Client: The target is a DUF551 domain-containing protein: MSKKLDVDDLINWLNQSEDEAKTTVAESGVTSDPFYDGVLSAIFQIREYIKKMRKIDDAEGKGEKEWISVDERFPEDIDRRYFMCLVENHLEDPPMFCQYEEGYGFGFWKDIYDPVTLGFVDSEFETMEDLKYEKVLYWMPMIEPPKEAMQDD

The starting nanobody, numbered sequentially along its chain, is: QVQLVESGGGLVQPGGSLRLSCAASGFTLSNYVMGWFRQDPGKEREFVAALKGIEDKAAYADSVKGRFTISRDNAKNTLYLQMNNPKPEDTAVYYCARGPLGGRVSSADYYDYWGQGTQVTVSS

Structure prediction before any mutation:
């Protein structure tokens, strides 16, 4: 049975490696060391790659099937997709399907119409706070549709 | 291989008319917001018009309302901008763009694919 890589374990290992490198340089009495500077640069690049892969997984709905706390992280996908959300004081209710906009938080895109002509004008993002809803505490990517339904020609 | 190719630009006299086309490939127009933007040299792109979704919800910048009409032909997968009664201030490079259904249709930041542009010059 092959062991799969756990990204959280990798992140913890990277954090430990960074701390050890910084401690080694500090104990040597110099302000920098070319070898350990290279180690820190490599760790930085690996972290950036992990962030990129998680953003792709979030966009494709391939994340782990667990609720994510807003205290841990927010969605990194900004292409206006929906997320399953658990709202404060409503954790036992069915999830709300909310959108997320960086800089605004969770909410919904709303079409705006001219009140006289009834013609479409634009769309605006309304946050949970704008709508007087309780805040989102947990979120998850939407479950992916069957592969047959997503087949590109 | 989403592609947007604008055409139909050129020189037009004030009070005349001109029709811009945007041939789209790699996607179906009615599943997105389609927009026209324009750009003067040295300035940011300015919203002109947008057509949203299968219901053809159309929005226009105030400066073009009543003069320009956005439309599409689904059989040709082509977006149009009919420019009636153009003015010298309408002189610009016009761009076709595509964005997701959620988002501010009047802001270029919400569009993810752009054509190369076509020049429209309204003689003074």
């Amino acid at each position: 049975m092959s062991k799969k890589l756990d990204v959280d374990d990798l992140i913890n290992w990277l954090n430990q490696s960074e701390d050890e490198a910084k401690t080694t340089v500090a104990e040597s009495g110099v302000t920098s060391d070319p070898f350990y500077d290279g180690v820190l640069s490599a760790i930085f690049q690996i972290r950036e790659y992990i962030k990129k892969m998680r953003k792709i997984d979030d966009a494709e709905g391939k994340g782990e099937k667990e609720w994510i706390s807003v205290d841990e992280r927010f969605p990194e996908d900004i292409d206006r997709r929906y997320f399953m959300c658990l709202v404060e004081n409503h954790l036992e209710d069915p999830p709300m399907f909310c959108q997320y906009e960086e800089g605004y938080g969770f909410g919904f895109w709303k079409d705006i119409y001219d009140p006289v002509t009834l013609g479409f004008v634009d769309s605006e993002f309304e946050t949970m706070e704008d709508l007087k809803y309780e805040k989102v505490l947990y979120w998850m990517p939407m479950i992916e549709p069957p592969k047959e339904a997503m087949q590109d020609d | 291989q989403v592609q947007l190719v604008e055409s139909g630009g050129g020189l037009v006299q004030p009070g005349g008319s001109l029709r811009l086309s945007c041939a789209a490939s790699g996607f179906t127009l009615s599943n997105y917001v389609m927009g026209w933007f324009r750009q003067d040299p040295g300035k940011e792109r300015e919203f002109v018009a947008a057509l949203k979704g299968i219901e053809d919800k159309a929005a226009y910048a105030d400066s073009v309302k009543g003069r320009f009409t956005i439309s599409r032909d689904n059989a040709k997968n082509t977006l149009y901008l009919q420019m009636n009664n153009p003015k010298p201030e309408d002189t610009a490079v016009y761009y076709c763009a595509r964005g997701p259904l959620g988002g501010r249709v009047s802001s270029a930041d919400y569009y993810d694919y752009w054509g190369q542009g076509t020049q429209v010059t309204v003689s003074s």

Consultant: Every structure and binding effect discussed here comes from prediction rather than measurement.

Client: How do the binder mutations Pro100 to Gly, Ser106 to Gln and Tyr110 to Lys affect the favourability of binding?

Consultant: It is predicted to fall sharply. In the starting CDR3 loop, Pro100 rests against target Arg80, Ser106 hydrogen-bonds to target Asp122, and Tyr110 touches target Arg80 and Trp109. The variant has no reliable pose, so its contacts are unknown, but lysine beside Arg80 could bring repulsion.

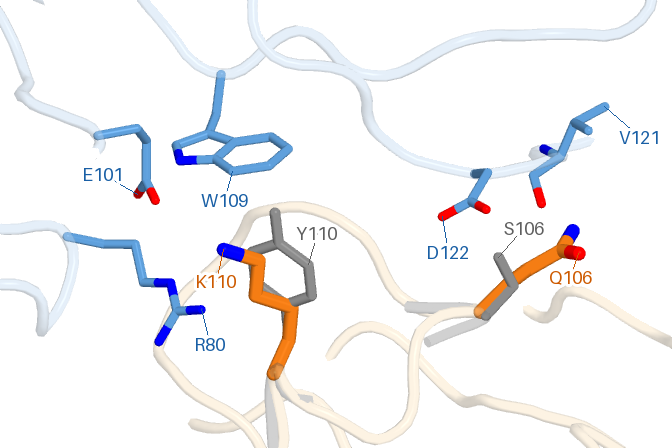
Tyr110 to Lys and Ser106 to Gln overlaid on the earlier pose, with old side chains gray, new ones orange, and target residues including Arg80, Trp109 and Asp122 blue. In every panel, a dashed line is a polar contact in that particular model; a bond that most other predictions lack is treated as absent in the text.

Client: Do Lys57 to Asp, Ala58 to Leu and Tyr110 to Trp loosen the binder's hold?

Consultant: Yes, the modelled hold weakens greatly, with no dependable placement. Lys57, in CDR2, normally forms a salt bridge with target Asp111, hydrogen-bonds to Tyr113 and leans on Phe120, which binder Ala58 only grazes. Aspartate probably turns that charge attraction into repulsion.

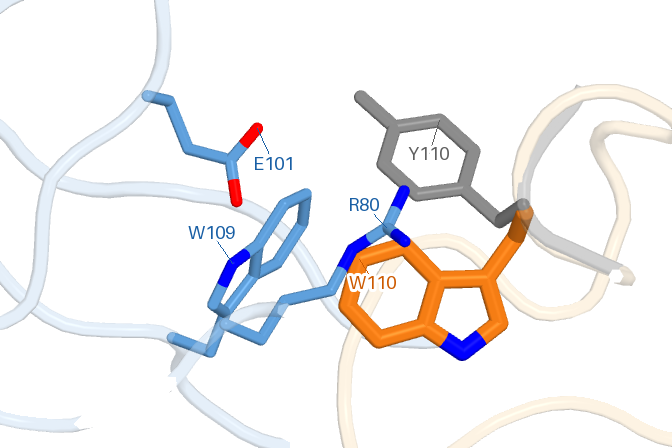
Tyr110 to Trp overlaid on the earlier pose near target Arg80 and Trp109.

Client: Do Lys52 to Arg, Pro100 to Ser and Gly102 to Asn undermine the current lead?

Consultant: Yes, severely, the prediction says. Lys52 ordinarily pairs with target Asp111, touches Phe120 and hydrogen-bonds to Ser123, while the binder's Gly102 backbone bonds to target Arg80. Arginine keeps the charge, and without a trustworthy pose the cause stays unclear.

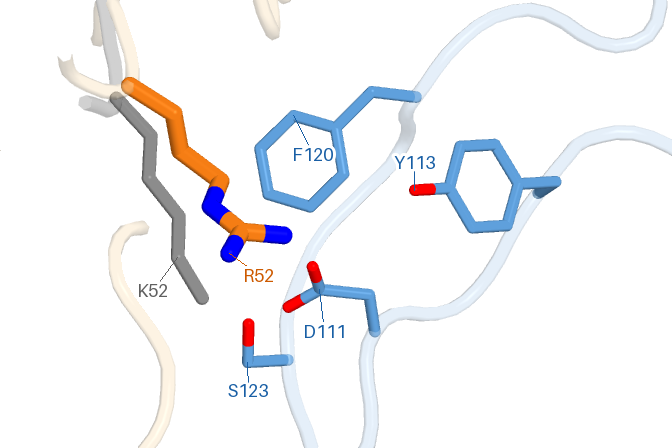
Lys52 to Arg overlaid on the earlier pose near target Asp111, Phe120 and Ser123.

Client: What happens to favourability with Lys52 to Met, Lys57 to Glu and Tyr110 to Phe?

Consultant: Its computed value drops steeply, and the pose is uncertain. Both lysines served target Asp111. With one neutral and the other acidic, neither salt bridge can form, a likely cost.

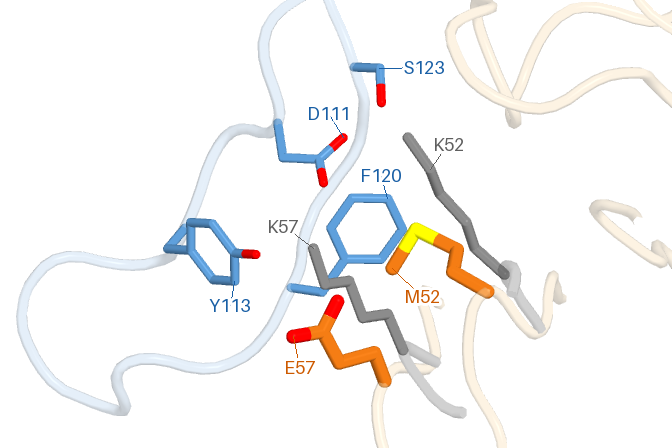
Lys57 to Glu and Lys52 to Met overlaid on the earlier pose around target Asp111 and Phe120.

Client: Is the hold reduced by Gly102 to Ala, Gly103 to Pro and Tyr110 to Phe?

Consultant: Yes, a large loss is expected, and no clear pose emerges. Gly103 only brushes target Arg80, Trp109 and Ser123, but proline restricts the backbone and might distort the loop.

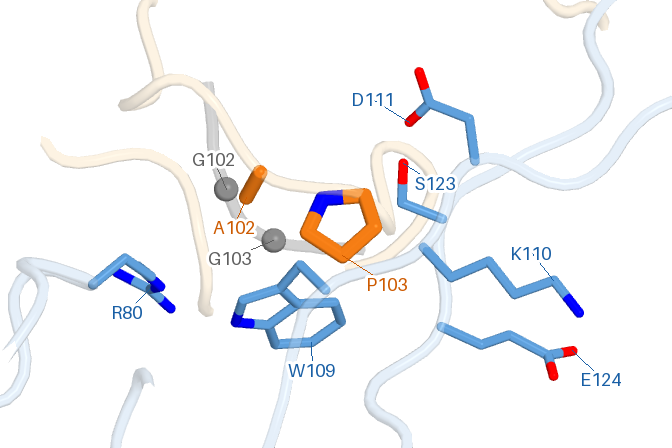
Gly103 to Pro and Gly102 to Ala overlaid on the earlier pose near target Arg80 and Trp109.

Client: Do Lys52 to Arg, Lys57 to Arg and Gly102 to Tyr erode what the current lead does well?

Consultant: Yes, predicted binding is weaker. Both arginines keep the salt bridges and hydrogen bonds, though Arg52 loses target Phe120. Tyr102 retains the backbone bond and adds packing against target Arg80 and Trp109. The lost Phe120 contact may matter, but the contacts don't fully explain the decline.

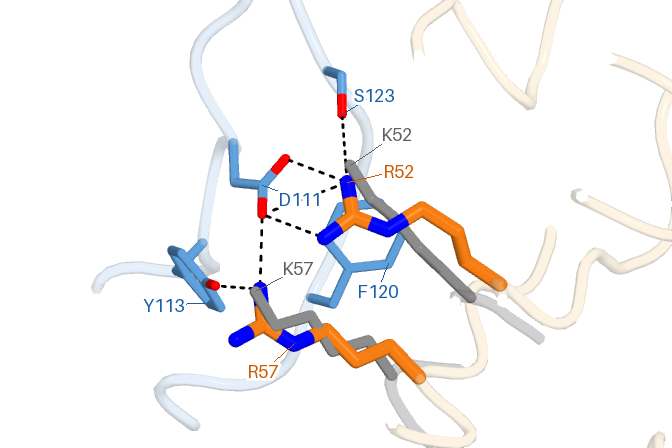
Lys57 to Arg and Lys52 to Arg beside target Asp111, Tyr113, Phe120 and Ser123.

Client: How does favourability respond to Lys57 to Tyr, Gly102 to Asp and Ser106 to Tyr?

Consultant: It goes far down in the prediction, leaving the placement unresolved. Tyr57 cannot supply the salt bridge to target Asp111, and Tyr106 may not reproduce serine's bond to target Asp122.

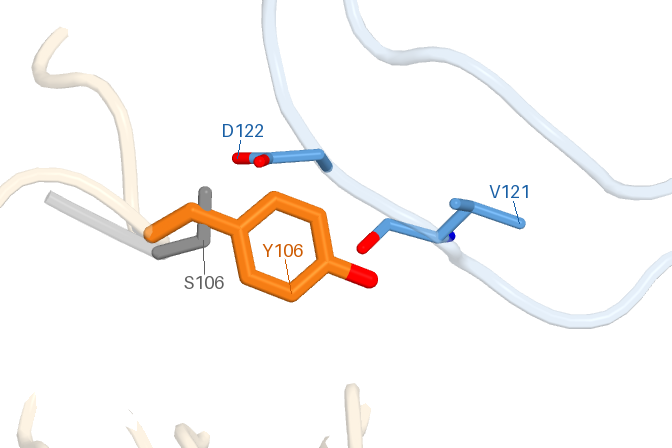
Ser106 to Tyr overlaid on the earlier pose near target Val121 and Asp122.

Client: Do Lys52 to Asn, Ala58 to Thr and Pro100 to Glu weaken the grip?

Consultant: Yes, the modelled grip is much weaker, with no convincing pose. Glutamate might seem suited to target Arg80, but it gives up proline's rigidity, and Asn52 lacks the charge that attracts target Asp111.

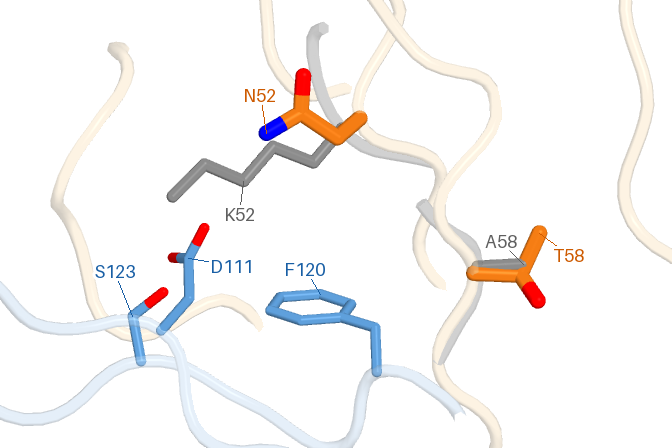
Lys52 to Asn and Ala58 to Thr overlaid on the earlier pose near target Asp111 and Phe120.

Client: Is the current lead undermined by Lys57 to Leu, Ala59 to Val and Pro100 to Phe?

Consultant: Yes, heavily, as computed, and the binding geometry is undetermined. Ala59 sits against target Phe120 and Val121, where valine might be crowded. Leucine cannot replace Lys57's salt bridge or hydrogen bond.

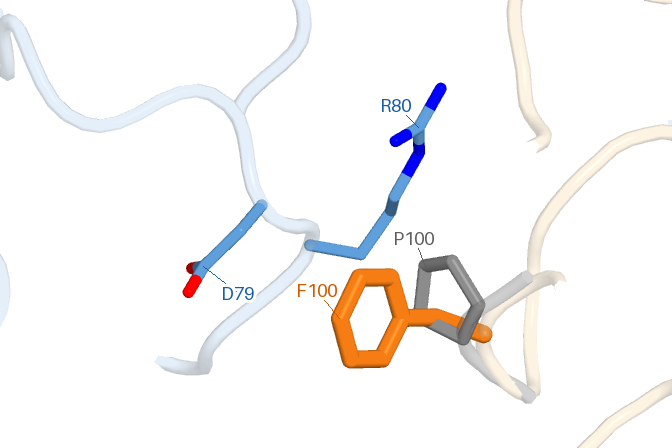
Pro100 to Phe overlaid on the earlier pose near target Asp79 and Arg80.

Client: Where does favourability go with Lys52 to Asp, Ala58 to Thr and Tyr110 to Ala?

Consultant: Sharply down, by prediction, without a credible pose. Asp52 would face target Asp111 with the same charge, and alanine removes the ring that met target Arg80 and Trp109.

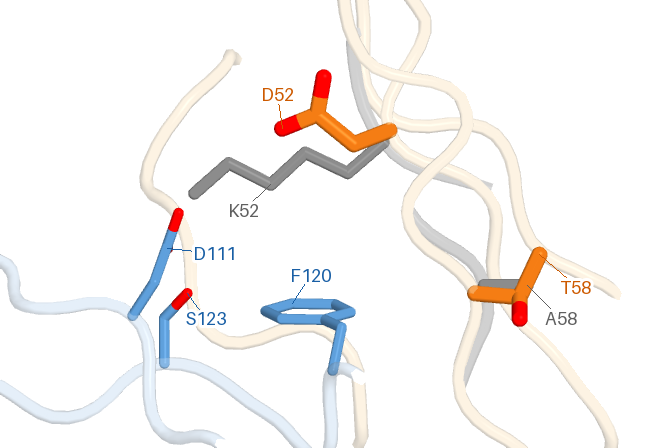
Lys52 to Asp and Ala58 to Thr overlaid on the earlier pose near target Asp111 and Ser123.

Client: Do Ala58 to Asp, Gly102 to Trp and Ser106 to Arg reduce the hold?

Consultant: No, the predicted hold becomes firmer, making this variant the current lead. Trp102 trades glycine's backbone bond to target Arg80 for packing against target Trp109, Lys110, Asp111 and Ser123. Arg106 replaces serine's bond to target Asp122 with packing there and a hydrogen bond to the Val121 backbone. Asp58 still just skims target Phe120. A broad ring and a positive charge near an acid both plausibly help, though their shares are unknown.

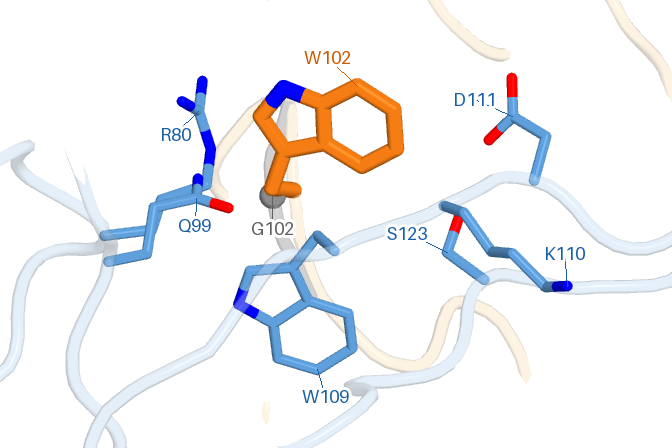
Gly102 to Trp beside target Arg80, Trp109, Lys110, Asp111 and Ser123.

Client: Do Lys52 to Asn, Ala59 to Phe and Pro100 to Val undercut this current lead?

Consultant: Yes, the expected loss is large, and no pose is reliable. The Lys52 salt bridge is again forfeited, and phenylalanine may not fit where alanine meets target Phe120.

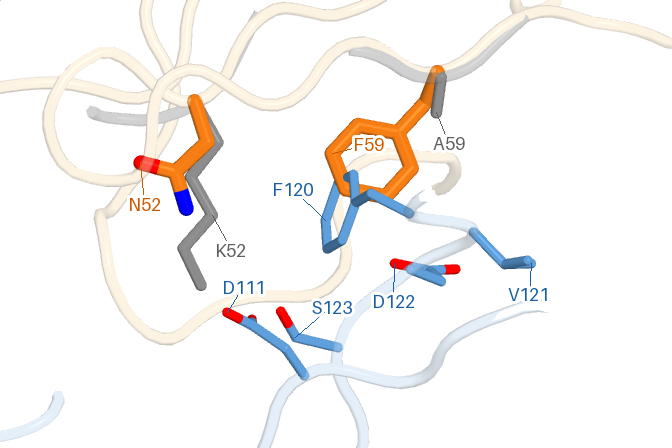
Lys52 to Asn and Ala59 to Phe overlaid on the earlier pose near target Asp111 and Phe120.

Client: How is favourability affected by Leu101 to Thr, Trp102 to Pro and Arg106 to Ile?

Consultant: It plunges in the prediction. Of tryptophan's target partners, Pro102 keeps only Trp109. Ile106 still touches target Asp122 but loses the bond to Val121. Binder position 101 has no steady contact either way, so the other two changes are the likelier causes.

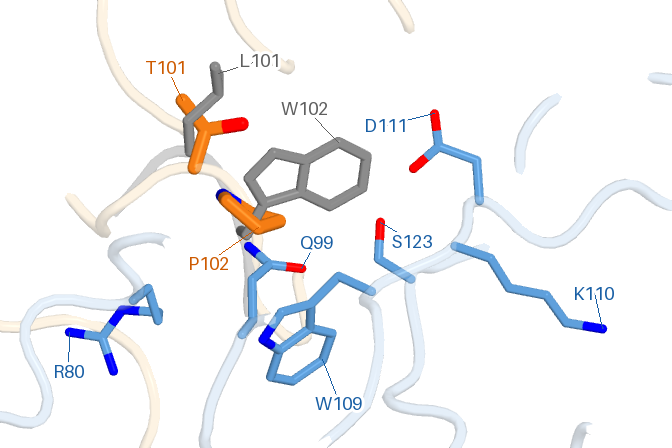
Trp102 to Pro and Leu101 to Thr, with target Trp109, Lys110, Asp111 and Ser123.

Client: Do Leu101 to Gln, Gly103 to Pro and Arg104 to Leu loosen the hold?

Consultant: Yes, the computed hold is far weaker and the placement uncertain. Arg104 lay against target Trp109, and leucine lacks its reach and charge. Proline at 103 may again strain the loop.

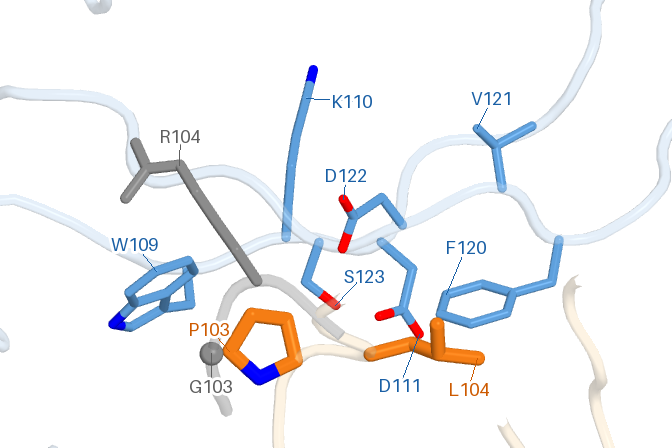
Arg104 to Leu and Gly103 to Pro overlaid on the earlier pose near target Trp109 and Asp122.

Client: Do Arg104 to Trp, Val105 to Ala and Tyr110 to Trp compromise the current lead?

Consultant: Yes, greatly, according to the prediction, which gives no dependable pose. Val105 nestles against target Phe120 and Asp122 and bonds to the latter through its backbone. Alanine offers less surface, and the tryptophans may crowd target Trp109, which both original residues touch.

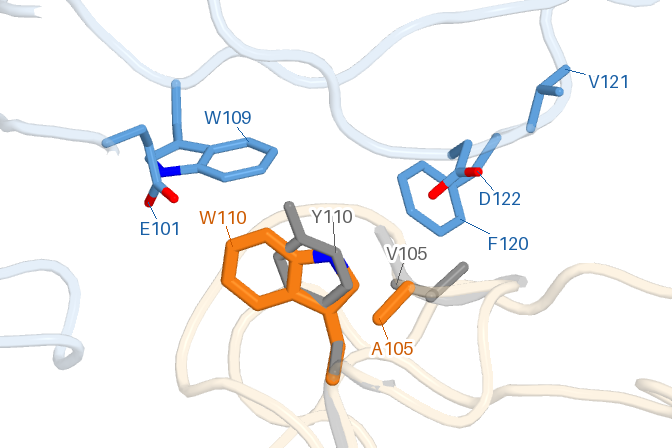
Tyr110 to Trp and Val105 to Ala overlaid on the earlier pose near target Trp109, Phe120 and Asp122.

Client: What do Gly26 to Pro, Gly103 to Arg and Arg104 to Lys do to favourability?

Consultant: It is predicted to rise, and this variant becomes the current lead. Where glycine hardly touched, Arg103 forms a salt bridge with target Glu101, lies against Trp109 and hydrogen-bonds to the Ile78 backbone. Lys104 keeps target Trp109 and adds Asp122 packing and a bond to the Ser123 backbone. Position 26, in CDR1, makes no steady contact before or after.

Binder Trp102 shifts from target Lys110, Asp111 and Ser123 to Asp79 and Arg81. The new polar contacts probably outweigh one drawback: binder Asp112 now sits near the like-charged target Asp79.

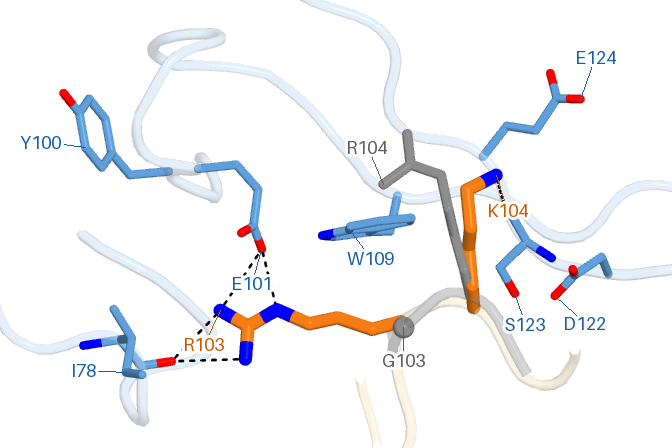
Arg104 to Lys and Gly103 to Arg with target Ile78, Glu101, Trp109, Asp122 and Ser123.

Client: Is the hold reduced by Asp58 to Asn, Leu101 to Phe and Arg103 to Ser?

Consultant: Yes, the modelled hold weakens. Ser103 loses the bonds to target Glu101 and Ile78 and only brushes the surface. Asn58 still grazes target Phe120, while Phe101 drops leucine's faint touch on target Arg81. Binder Trp102 leaves target Asp79 and Arg81 for Lys110, Asp111 and a backbone bond to Arg80, and binder Lys104 loses target Asp122. This suggests Arg103 matters, though it isn't changed alone.

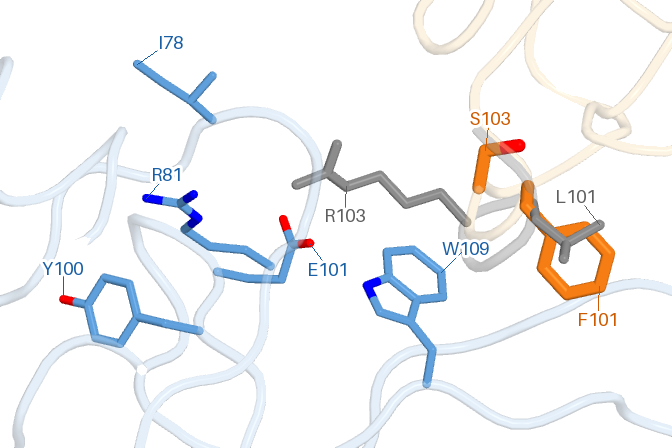
Arg103 to Ser and Leu101 to Phe with target Ile78, Arg81, Glu101 and Trp109.

Client: Which design is best overall?

Consultant: The one carrying Gly26 to Pro, Ala58 to Asp, Gly102 to Trp, Gly103 to Arg, Arg104 to Lys and Ser106 to Arg. It is predicted to bind far better than the start, with moderate confidence in its interface.

Its sequence is: QVQLVESGGGLVQPGGSLRLSCAASPFTLSNYVMGWFRQDPGKEREFVAALKGIEDKDAYADSVKGRFTISRDNAKNTLYLQMNNPKPEDTAVYYCARGPLWRKVRSADYYDYWGQGTQVTVSS

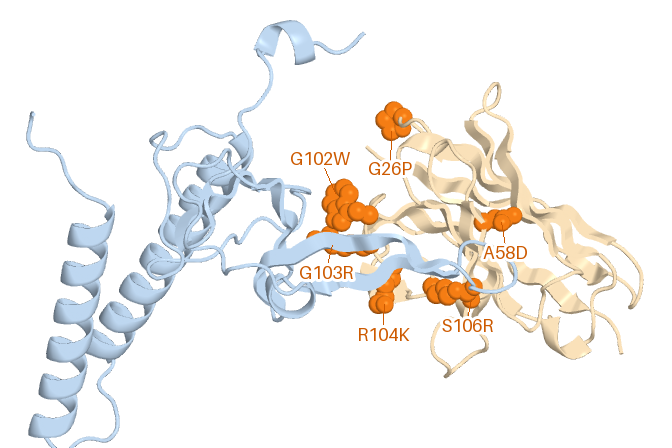
The final complex, with the target pale blue, the binder pale orange and side chains that differ from the start as orange spheres.

Client: What does this target want from a binder?

Consultant: The predictions favor positive charges facing its acidic residues, with packing against its aromatic rings. In CDR2, that means Lys52 and Lys57 for target Asp111, and a small Ala59 against target Phe120. In CDR3, they favor a broad Trp102 and Tyr110 against target Trp109, Arg103 reaching target Glu101, and Lys104, hydrophobic Val105 and Arg106 along the target strand from Val121 to Ser123.

They disfavor acidic or neutral replacements for the CDR2 lysines, proline at binder positions 102 or 103, and replacing binder Pro100. Because mutations always come in groups, each preference remains an inference.